Scientist: The target is a DUF1330 domain-containing protein from Bacteroidota: MQLIQILLPLYNNQKEPFAQTVFNEIQQELTEKFGGITSFSRAPATGLWKENEEKTVKDEIIIYEVMAETLDRNWWQHYKAILEKTFRQEEILIRAWEIQVL

The starting nanobody, numbered sequentially along its chain, is: DVQLVESGGGLVQPGGSLRLSCAASGFTSSLKDMGWFRQAPGKEREFIGAIYWGLGVEYYAISERGRFTISRDNSKNTLYLQMNSLRPEDTAVYYCAASRRSLGTSDPRSSDVYWGQGTLVTVSS

Folding the sequences together gives this model.
């Protein structure tokens, strides 16, 4: 089993929230493809990363998790690119690791 | 139950521009992607690009070099392909496609893909 985690920003660079319809579409797609989704939306995580040598950017994020038998790298690379355009981000972090489900 | 009708093909000189249209009708509410493919004589059908309908985001084949732009009229379920700087090697039958899945990762032989009849684009002096 693979656990796949998607980290998405809640706000754009002007501190305006992304539309709820964007998150609804993503949840629907992941639910349809993987049969279920876990969302960590109750207390959004704070991410910090360097924008350049002199500046650190702080974002509030939501985390979605799905499980899959295998990691379809072609599909995920495609979907990652869609998400990067949707959120106007140079990179959307998607992580995967092998798990055992008891 | 989904029908796709392409229009706008024809003869154009090298360096010219052409805009193709694809009107979708029928049970279109379940579609995830609409996009464009082409098939040159003697070649396999090639993906050009698509719009991920729910998010309104266009994407293109890795080989696409930015001469083609995909857009939509959301209110009319109509997809467009703007082709600029056309070359003789762009001569092909251009197909509109729609799918309940991503076109960029779907097998084009899949029953989940709906096809139009195609429109011929000929680039010749």
């Amino acid at each position: 089993m693979q656990l796949i985690q998607i980290l998405l920003p809640l706000y754009n660079n002007q501190k305006e929230p992304f539309a709820q319809t964007v998150f609804n579409e993503i949840q629907q797609e992941l639910t349809e493809k993987f049969g279920g989704i876990t969302s960590f939306s109750r207390a959004p995580a704070t991410g910090l990363w360097k924008e350049n040598e002199e500046k650190t950017v702080k974002d509030e994020i939501i985390i979605y998790e799905v499980m899959a038998e295998t990691l379809d790298r072609n599909w995920w690379q495609h979907y990652k690119a869609i998400l990067e355009k949707t959120f106007r981000q140079e990179e959307i972090l998607i992580r995967a690791w092998e798990i055992q489900v008891l | 139950d989904v029908q796709l009708v392409e229009s706008g093909g024809g003869l154009v000189q090298p360096g010219g521009s052409l805009r193709l249209s694809c009107a979708a009708s029928g049970f279109t509410s379940s579609l995830k992607d609409m996009g464009w493919f082409r098939q040159a004589p003697g070649k396999e059908r090639e993906f050009i690009g698509a719009i991920y309908w729910g998010l309104g985001v266009e994407y293109y084949a890795i080989s696409e070099r930015g001469r083609f732009t995909i857009s939509r009229d959301n209110s009319k379920n109509t997809l467009y392909l703007q082709m600029n700087s056309l070359r003789p090697e762009d001569t092909a039958v251009y197909y509109c496609a729609a799918s309940r899945r991503s076109l960029g990762t779907s097998d084009p032989r899949s029953s989940d893909v709906y096809w139009g009849q195609g429109t011929l684009v000929t680039v010749s002096s």

Colleague: All structures and binding effects here are computed by a model, not measured.

Scientist: In the binder's CDR2, E58 makes a backbone hydrogen bond with target K85. Gain, loss or no change from E58D?

Colleague: No predicted change, so E58 stays. The shorter aspartate keeps that bond and forms a salt bridge with K85, apparently without net benefit.

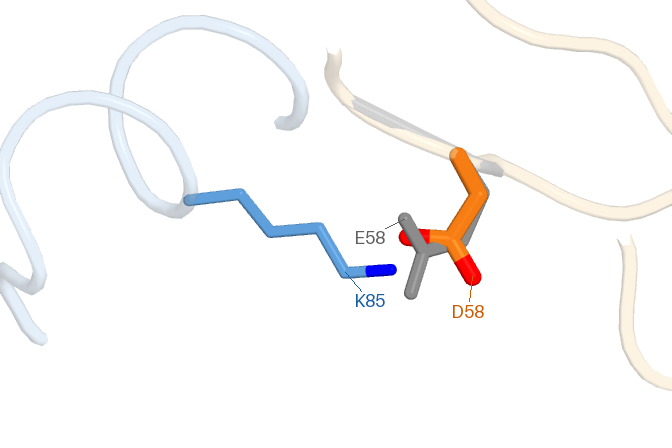
E58D beside target K85, with the old side chain gray, the new one orange and the target's residues blue. Dashes in these pictures mark polar contacts in a single prediction; only those that persist from model to model count as bonds in the text.

Scientist: S102, in CDR3, hydrogen-bonds to target H78. Would swapping the running best for the S102I variant improve binding?

Colleague: Yes, a predicted improvement, and we carry it forward. Isoleucine nestles against W75, Y79 and I82 on a target helix, probably covering a hydrophobic patch that serine cannot. Elsewhere, binder F47, Y52 and I62 gain contacts with target H78, E25 and Q77 respectively, while binder E58 loses its backbone bond.

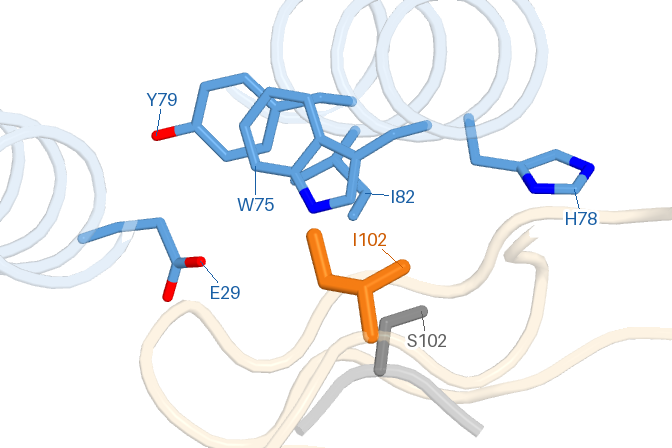
S102I among target E29, W75, H78, Y79 and I82.

Scientist: T105, also in CDR3, only grazes target N74, W75 and H78. With T105L, is binding tightened or loosened?

Colleague: Greatly loosened, by the look of the prediction, so threonine stays. The variant cannot be placed reliably on the target, leaving no contacts to explain why.

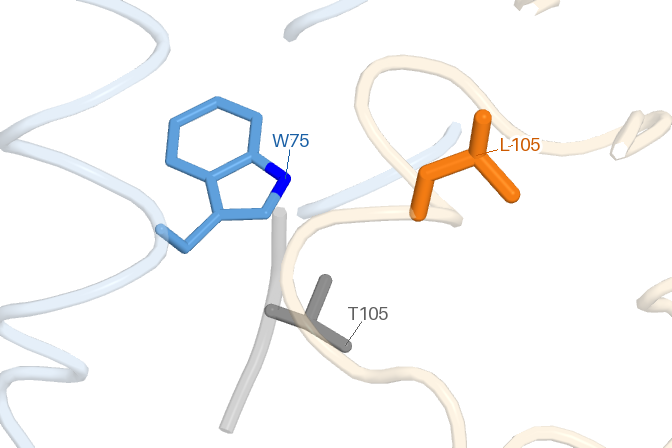
T105L near target W75, with the variant laid onto the earlier design's pose.

Scientist: Binder I102 rests against target W75, Y79 and I82. Does the I102L variant outperform the running best?

Colleague: No, they are predicted to perform alike, and we keep isoleucine. Leucine meets the same residues, suggesting that the patch accepts either branching pattern in a hydrophobic side chain of this size.

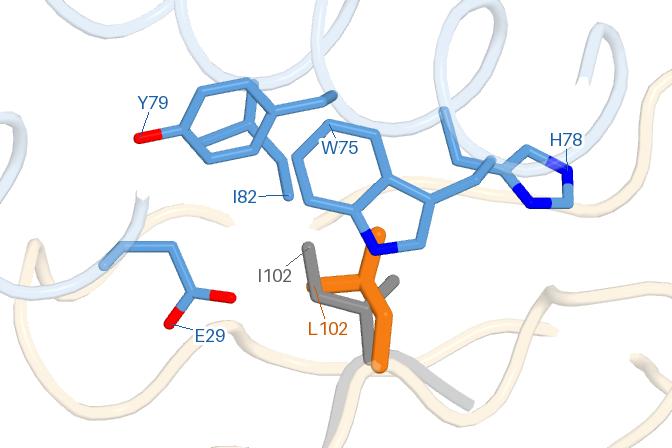
I102L among target E29, W75, H78, Y79 and I82.

Scientist: Its CDR3 neighbour L103 has no consistent contact with the target. Gain, loss or no change from L103F?

Colleague: A computed gain, making this the running best. F103 forms a backbone hydrogen bond with target H78. The ring cannot supply that bond itself, so it may help by settling the loop against the helix.

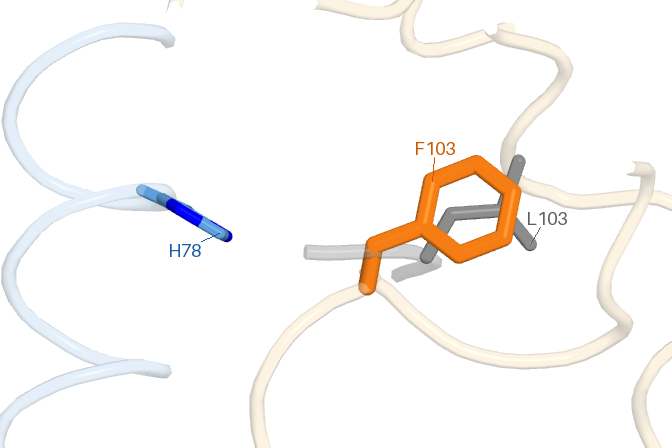
L103F beside target H78.

Scientist: Binder T105 now just brushes target D72. Would adopting the T105D variant improve binding?

Colleague: Yes, a modelled improvement, and it is kept. Aspartate lies against target K33 and W75 and forms a salt bridge with K33, while binder S106 gains hydrogen bonds to target D72. These additions plausibly outweigh having the new negative charge close to that of D72.

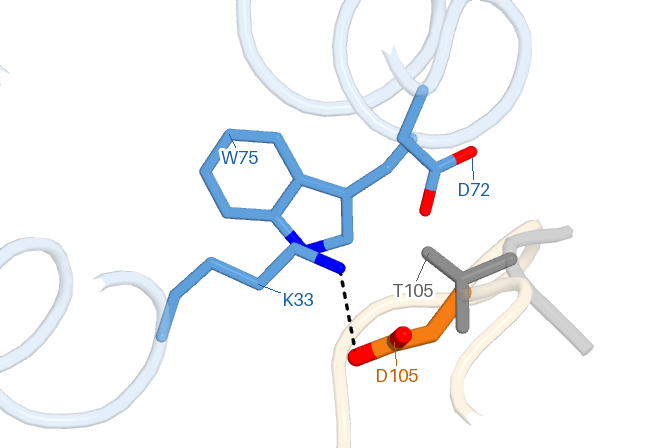
T105D with target K33, D72 and W75.

Scientist: In this running best, binder F103 leans on target H78. With F103Q, is binding tightened or loosened?

Colleague: Sharply loosened in the prediction, so phenylalanine stays. Glutamine still touches H78, but the binder's framework residue F47 no longer does, and binder Y59 comes away from target A81 and I82. The aromatic ring may support the surrounding interface in a way a flexible polar chain cannot.

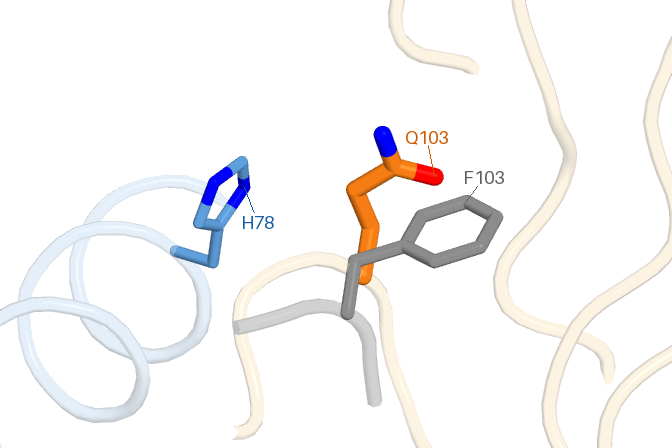
F103Q beside target H78.

Scientist: G54 in CDR2 skims target E25, and S106 in CDR3 hydrogen-bonds to target D72. Does a variant with G54H and S106Y outperform the running best?

Colleague: No, it is predicted to underperform badly, and neither replacement is kept. No dependable bound arrangement emerges. Both add bulk, so crowding is possible, but neither can be singled out.

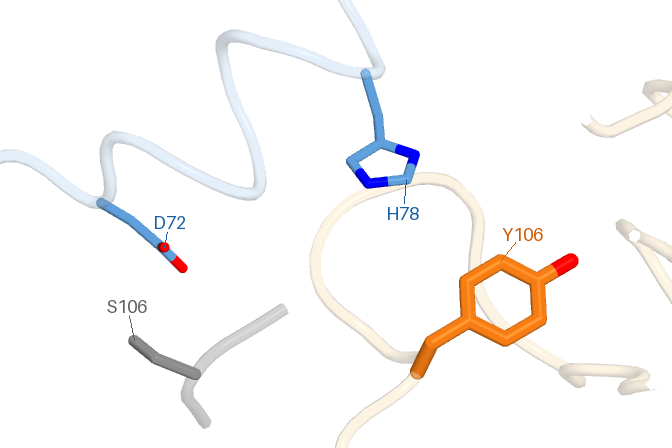
S106Y near target D72 and H78, with the variant laid onto the earlier design's pose.

Scientist: Binder I102 now touches target E29, W75, H78, Y79 and I82. Gain, loss or no change from going back with I102S?

Colleague: A large predicted loss, so I102 remains. Serine recovers its hydrogen bond to H78 but gives up the hydrophobic packing. Other contacts shift too, with binder F47 leaving H78 and binder Y52 losing its bond to target E25. Filling the patch seems worth much more than serine's hydrogen bond.

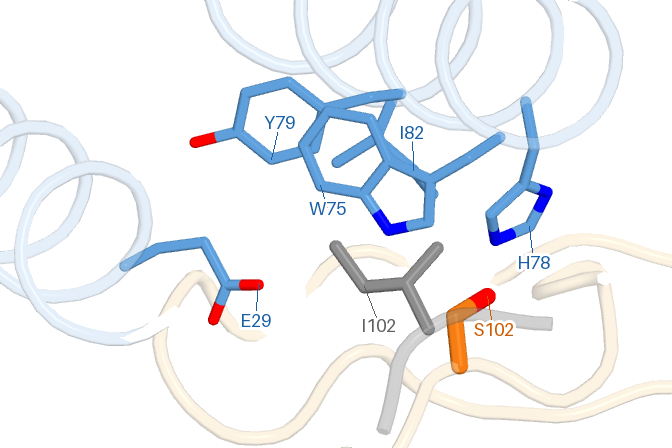
I102S among target E29, W75, H78, Y79 and I82.

Scientist: In CDR3, F103 sits against target H78, and G104 shares a backbone-to-backbone hydrogen bond with target W75. Would switching to F103L with G104I improve binding?

Colleague: No, a major setback in the model, and both are dropped. L103 has no lasting target contact, and I104 touches H78 instead of bonding to W75. Binder F47 and Y59 also lose packing. Glycine may permit a backbone shape that isoleucine resists, but the missing ring could also account for the loss.

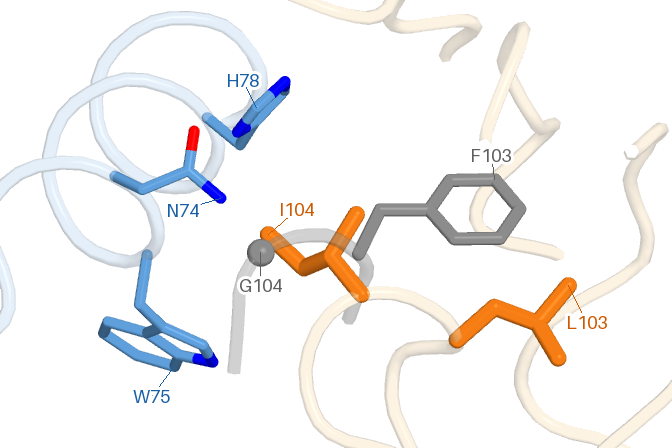
F103L and G104I with target N74, W75 and H78.

Scientist: Y59, in CDR2, hydrogen-bonds to target H78 and lies across H78, A81 and I82. With Y59S, is binding tightened or loosened?

Colleague: Much loosened, according to the prediction, so we keep tyrosine. Serine makes no stable contact, and binder F47 loses H78 as well. Serine is probably too short to reach the helix surface that the ring covers.

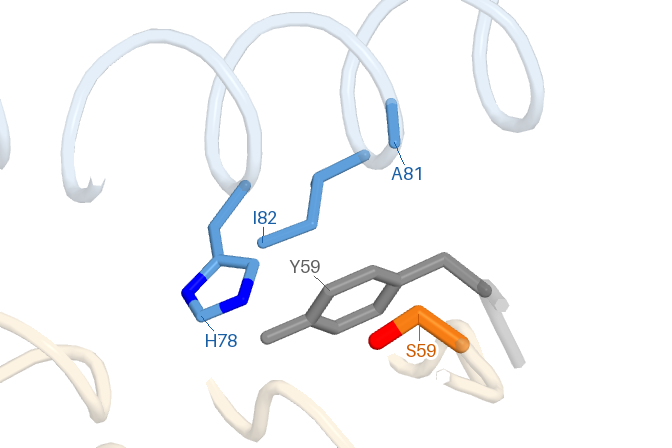
Y59S with target H78, A81 and I82.

Scientist: Binder G54 lightly touches target E25, while binder D105 contacts target W75 and pairs with K33, close to D72. Does a variant with G54R and D105S outperform the running best?

Colleague: No, their computed binding is alike, and the running best stands. R54 forms salt bridges with target E25, E29 and E32, and S105 hydrogen-bonds to K33 and D72. The K33 salt bridge goes, as does the contact of binder L55 with target V22. Gains and losses may cancel, or each replacement may be neutral.

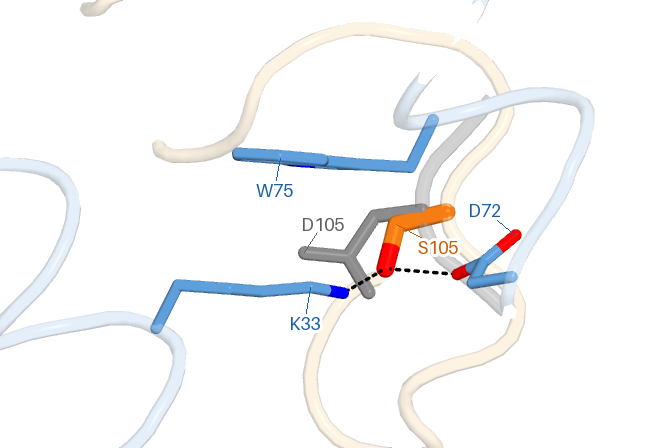
D105S with target K33, D72 and W75.

Scientist: Binder I102 covers the hydrophobic patch, and G104 bonds to the backbone of target W75. Gain, loss or no change from I102S with G104I?

Colleague: A large computed loss, so neither is adopted. S102 only grazes W75, I104 touches target H78 in place of the backbone bond, and binder D105 loses its packing against target K33. Since I102S alone already fares far worse, this says little about G104I itself.

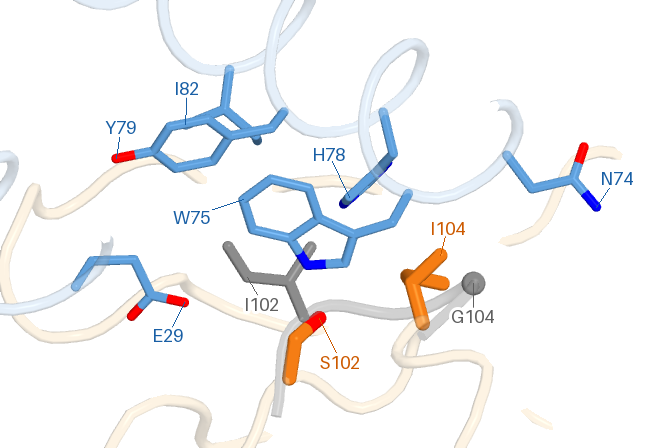
I102S and G104I with target E29, N74, W75, H78, Y79 and I82.

Scientist: In CDR2, Y52 hydrogen-bonds to target E25 and E29 and rests against E29 and I82, while V57 touches target K85. Would taking Y52F with V57I improve binding?

Colleague: No, a predicted setback, and we keep neither. F52 contacts E25 and I82 without those hydrogen bonds, and I57 contacts I82 and K85. Losing the hydroxyl that engages the glutamates is a plausible cause, though the pair does not isolate it.

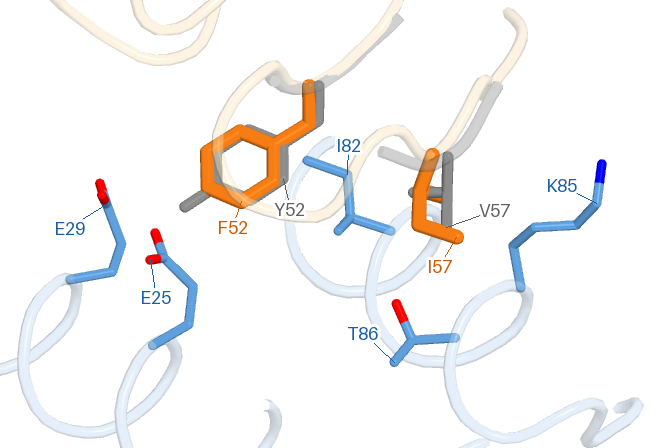
Y52F and V57I with target E25, E29, I82, K85 and T86.

Scientist: Binder Y59 spans target H78, A81 and I82, with a hydrogen bond to H78. With Y59Q, is binding tightened or loosened?

Colleague: Greatly loosened in the model, so tyrosine stays. Glutamine reaches only H78. Binder I102 also loses target E29 and I82, and binder F47 loses H78. Together with the serine variant, this suggests that the position needs the ring's broad surface.

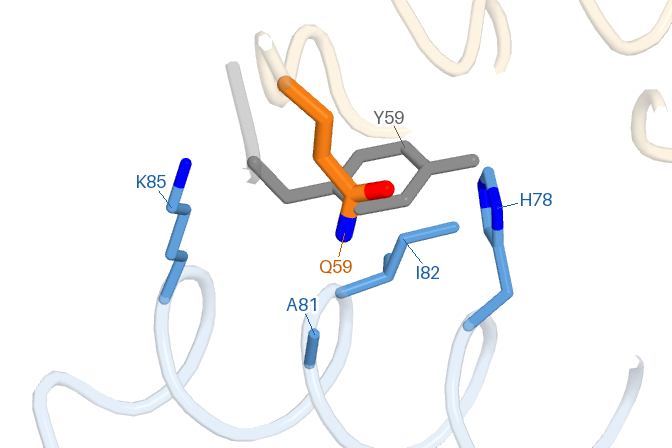
Y59Q with target H78, A81, I82 and K85.

Scientist: Binder I102 touches acidic E29 on the target, along with W75, H78, Y79 and I82. Does the I102R variant outperform the running best?

Colleague: No, it is expected to underperform by a wide margin, and isoleucine remains. There is no trustworthy structure to inspect, but a long, charged side chain probably suits this mostly hydrophobic patch poorly, even with E29 nearby.

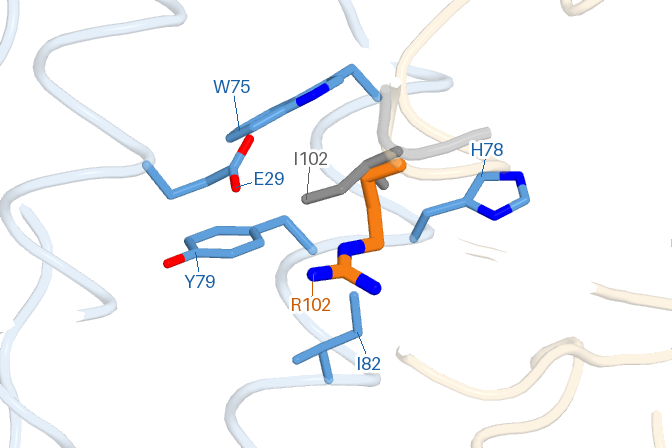
I102R among target E29, W75, H78, Y79 and I82, with the variant laid onto the earlier design's pose.

Scientist: W53 in CDR2 has no persistent target contact, and S106 in CDR3 hydrogen-bonds to target D72 through backbone and side chain. Gain, loss or no change from W53L with S106K?

Colleague: A predicted gain, and both are carried forward. L53 likewise has no regular partner, while K106 keeps the backbone bond and lies against D72. A positive charge may suit that acidic neighbourhood, but no salt bridge appears, and the credit cannot be assigned to either replacement alone.

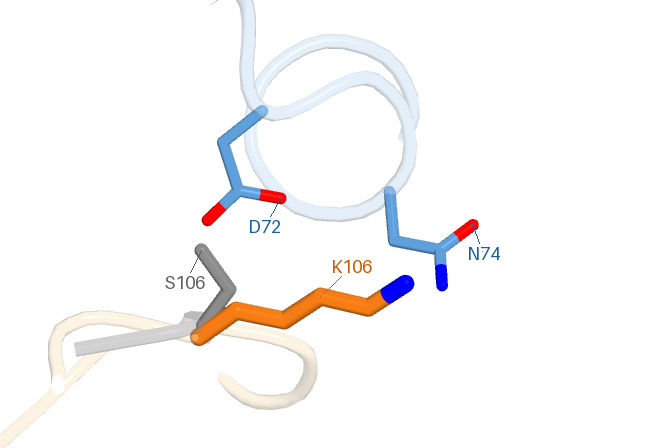
S106K with target D72 and N74.

Scientist: Which design is best overall?

Colleague: That variant, which carries W53L, S102I, L103F, T105D and S106K. It has a confidently modelled interface and is predicted to bind far better than the start: DVQLVESGGGLVQPGGSLRLSCAASGFTSSLKDMGWFRQAPGKEREFIGAIYLGLGVEYYAISERGRFTISRDNSKNTLYLQMNSLRPEDTAVYYCAASRRIFGDKDPRSSDVYWGQGTLVTVSS

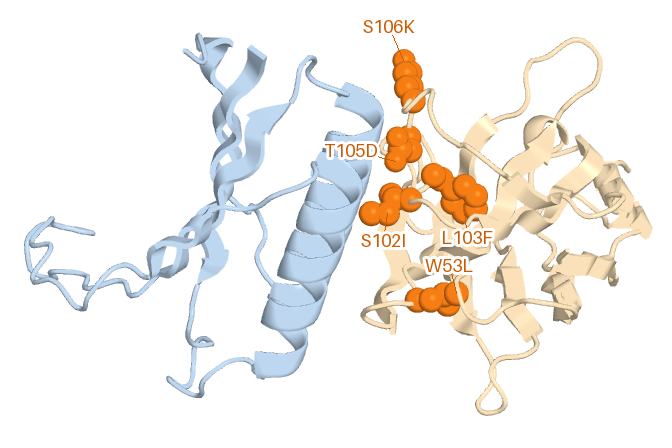
The whole final complex, with the target pale blue, the binder pale orange and the side chains that differ from the start as orange spheres.

Scientist: So what does this target want from a binder?

Colleague: The predictions favor hydrophobic and aromatic cover for the target helix bearing W75, H78, Y79 and I82. On the binder, that means isoleucine or leucine at 102, tyrosine at 59 and phenylalanine at 103, with L55, V57 and framework F47 and I62 adding contacts around them.

Beside that patch, they favor polar partners for the target's charges. Binder K32 pairs with target E29 and E32, though no variant tests it, and the hydroxyl of binder Y52 engages target E25 and E29. Binder D105 pairs with target K33, binder K106 meets target D72, and either acidic residue serves at binder position 58.

They disfavor serine or arginine at binder position 102, serine or glutamine at 59, glutamine at 103 and leucine at 105. G104I, Y52F with V57I, and G54H with S106Y also look best avoided, though that evidence comes only from paired replacements.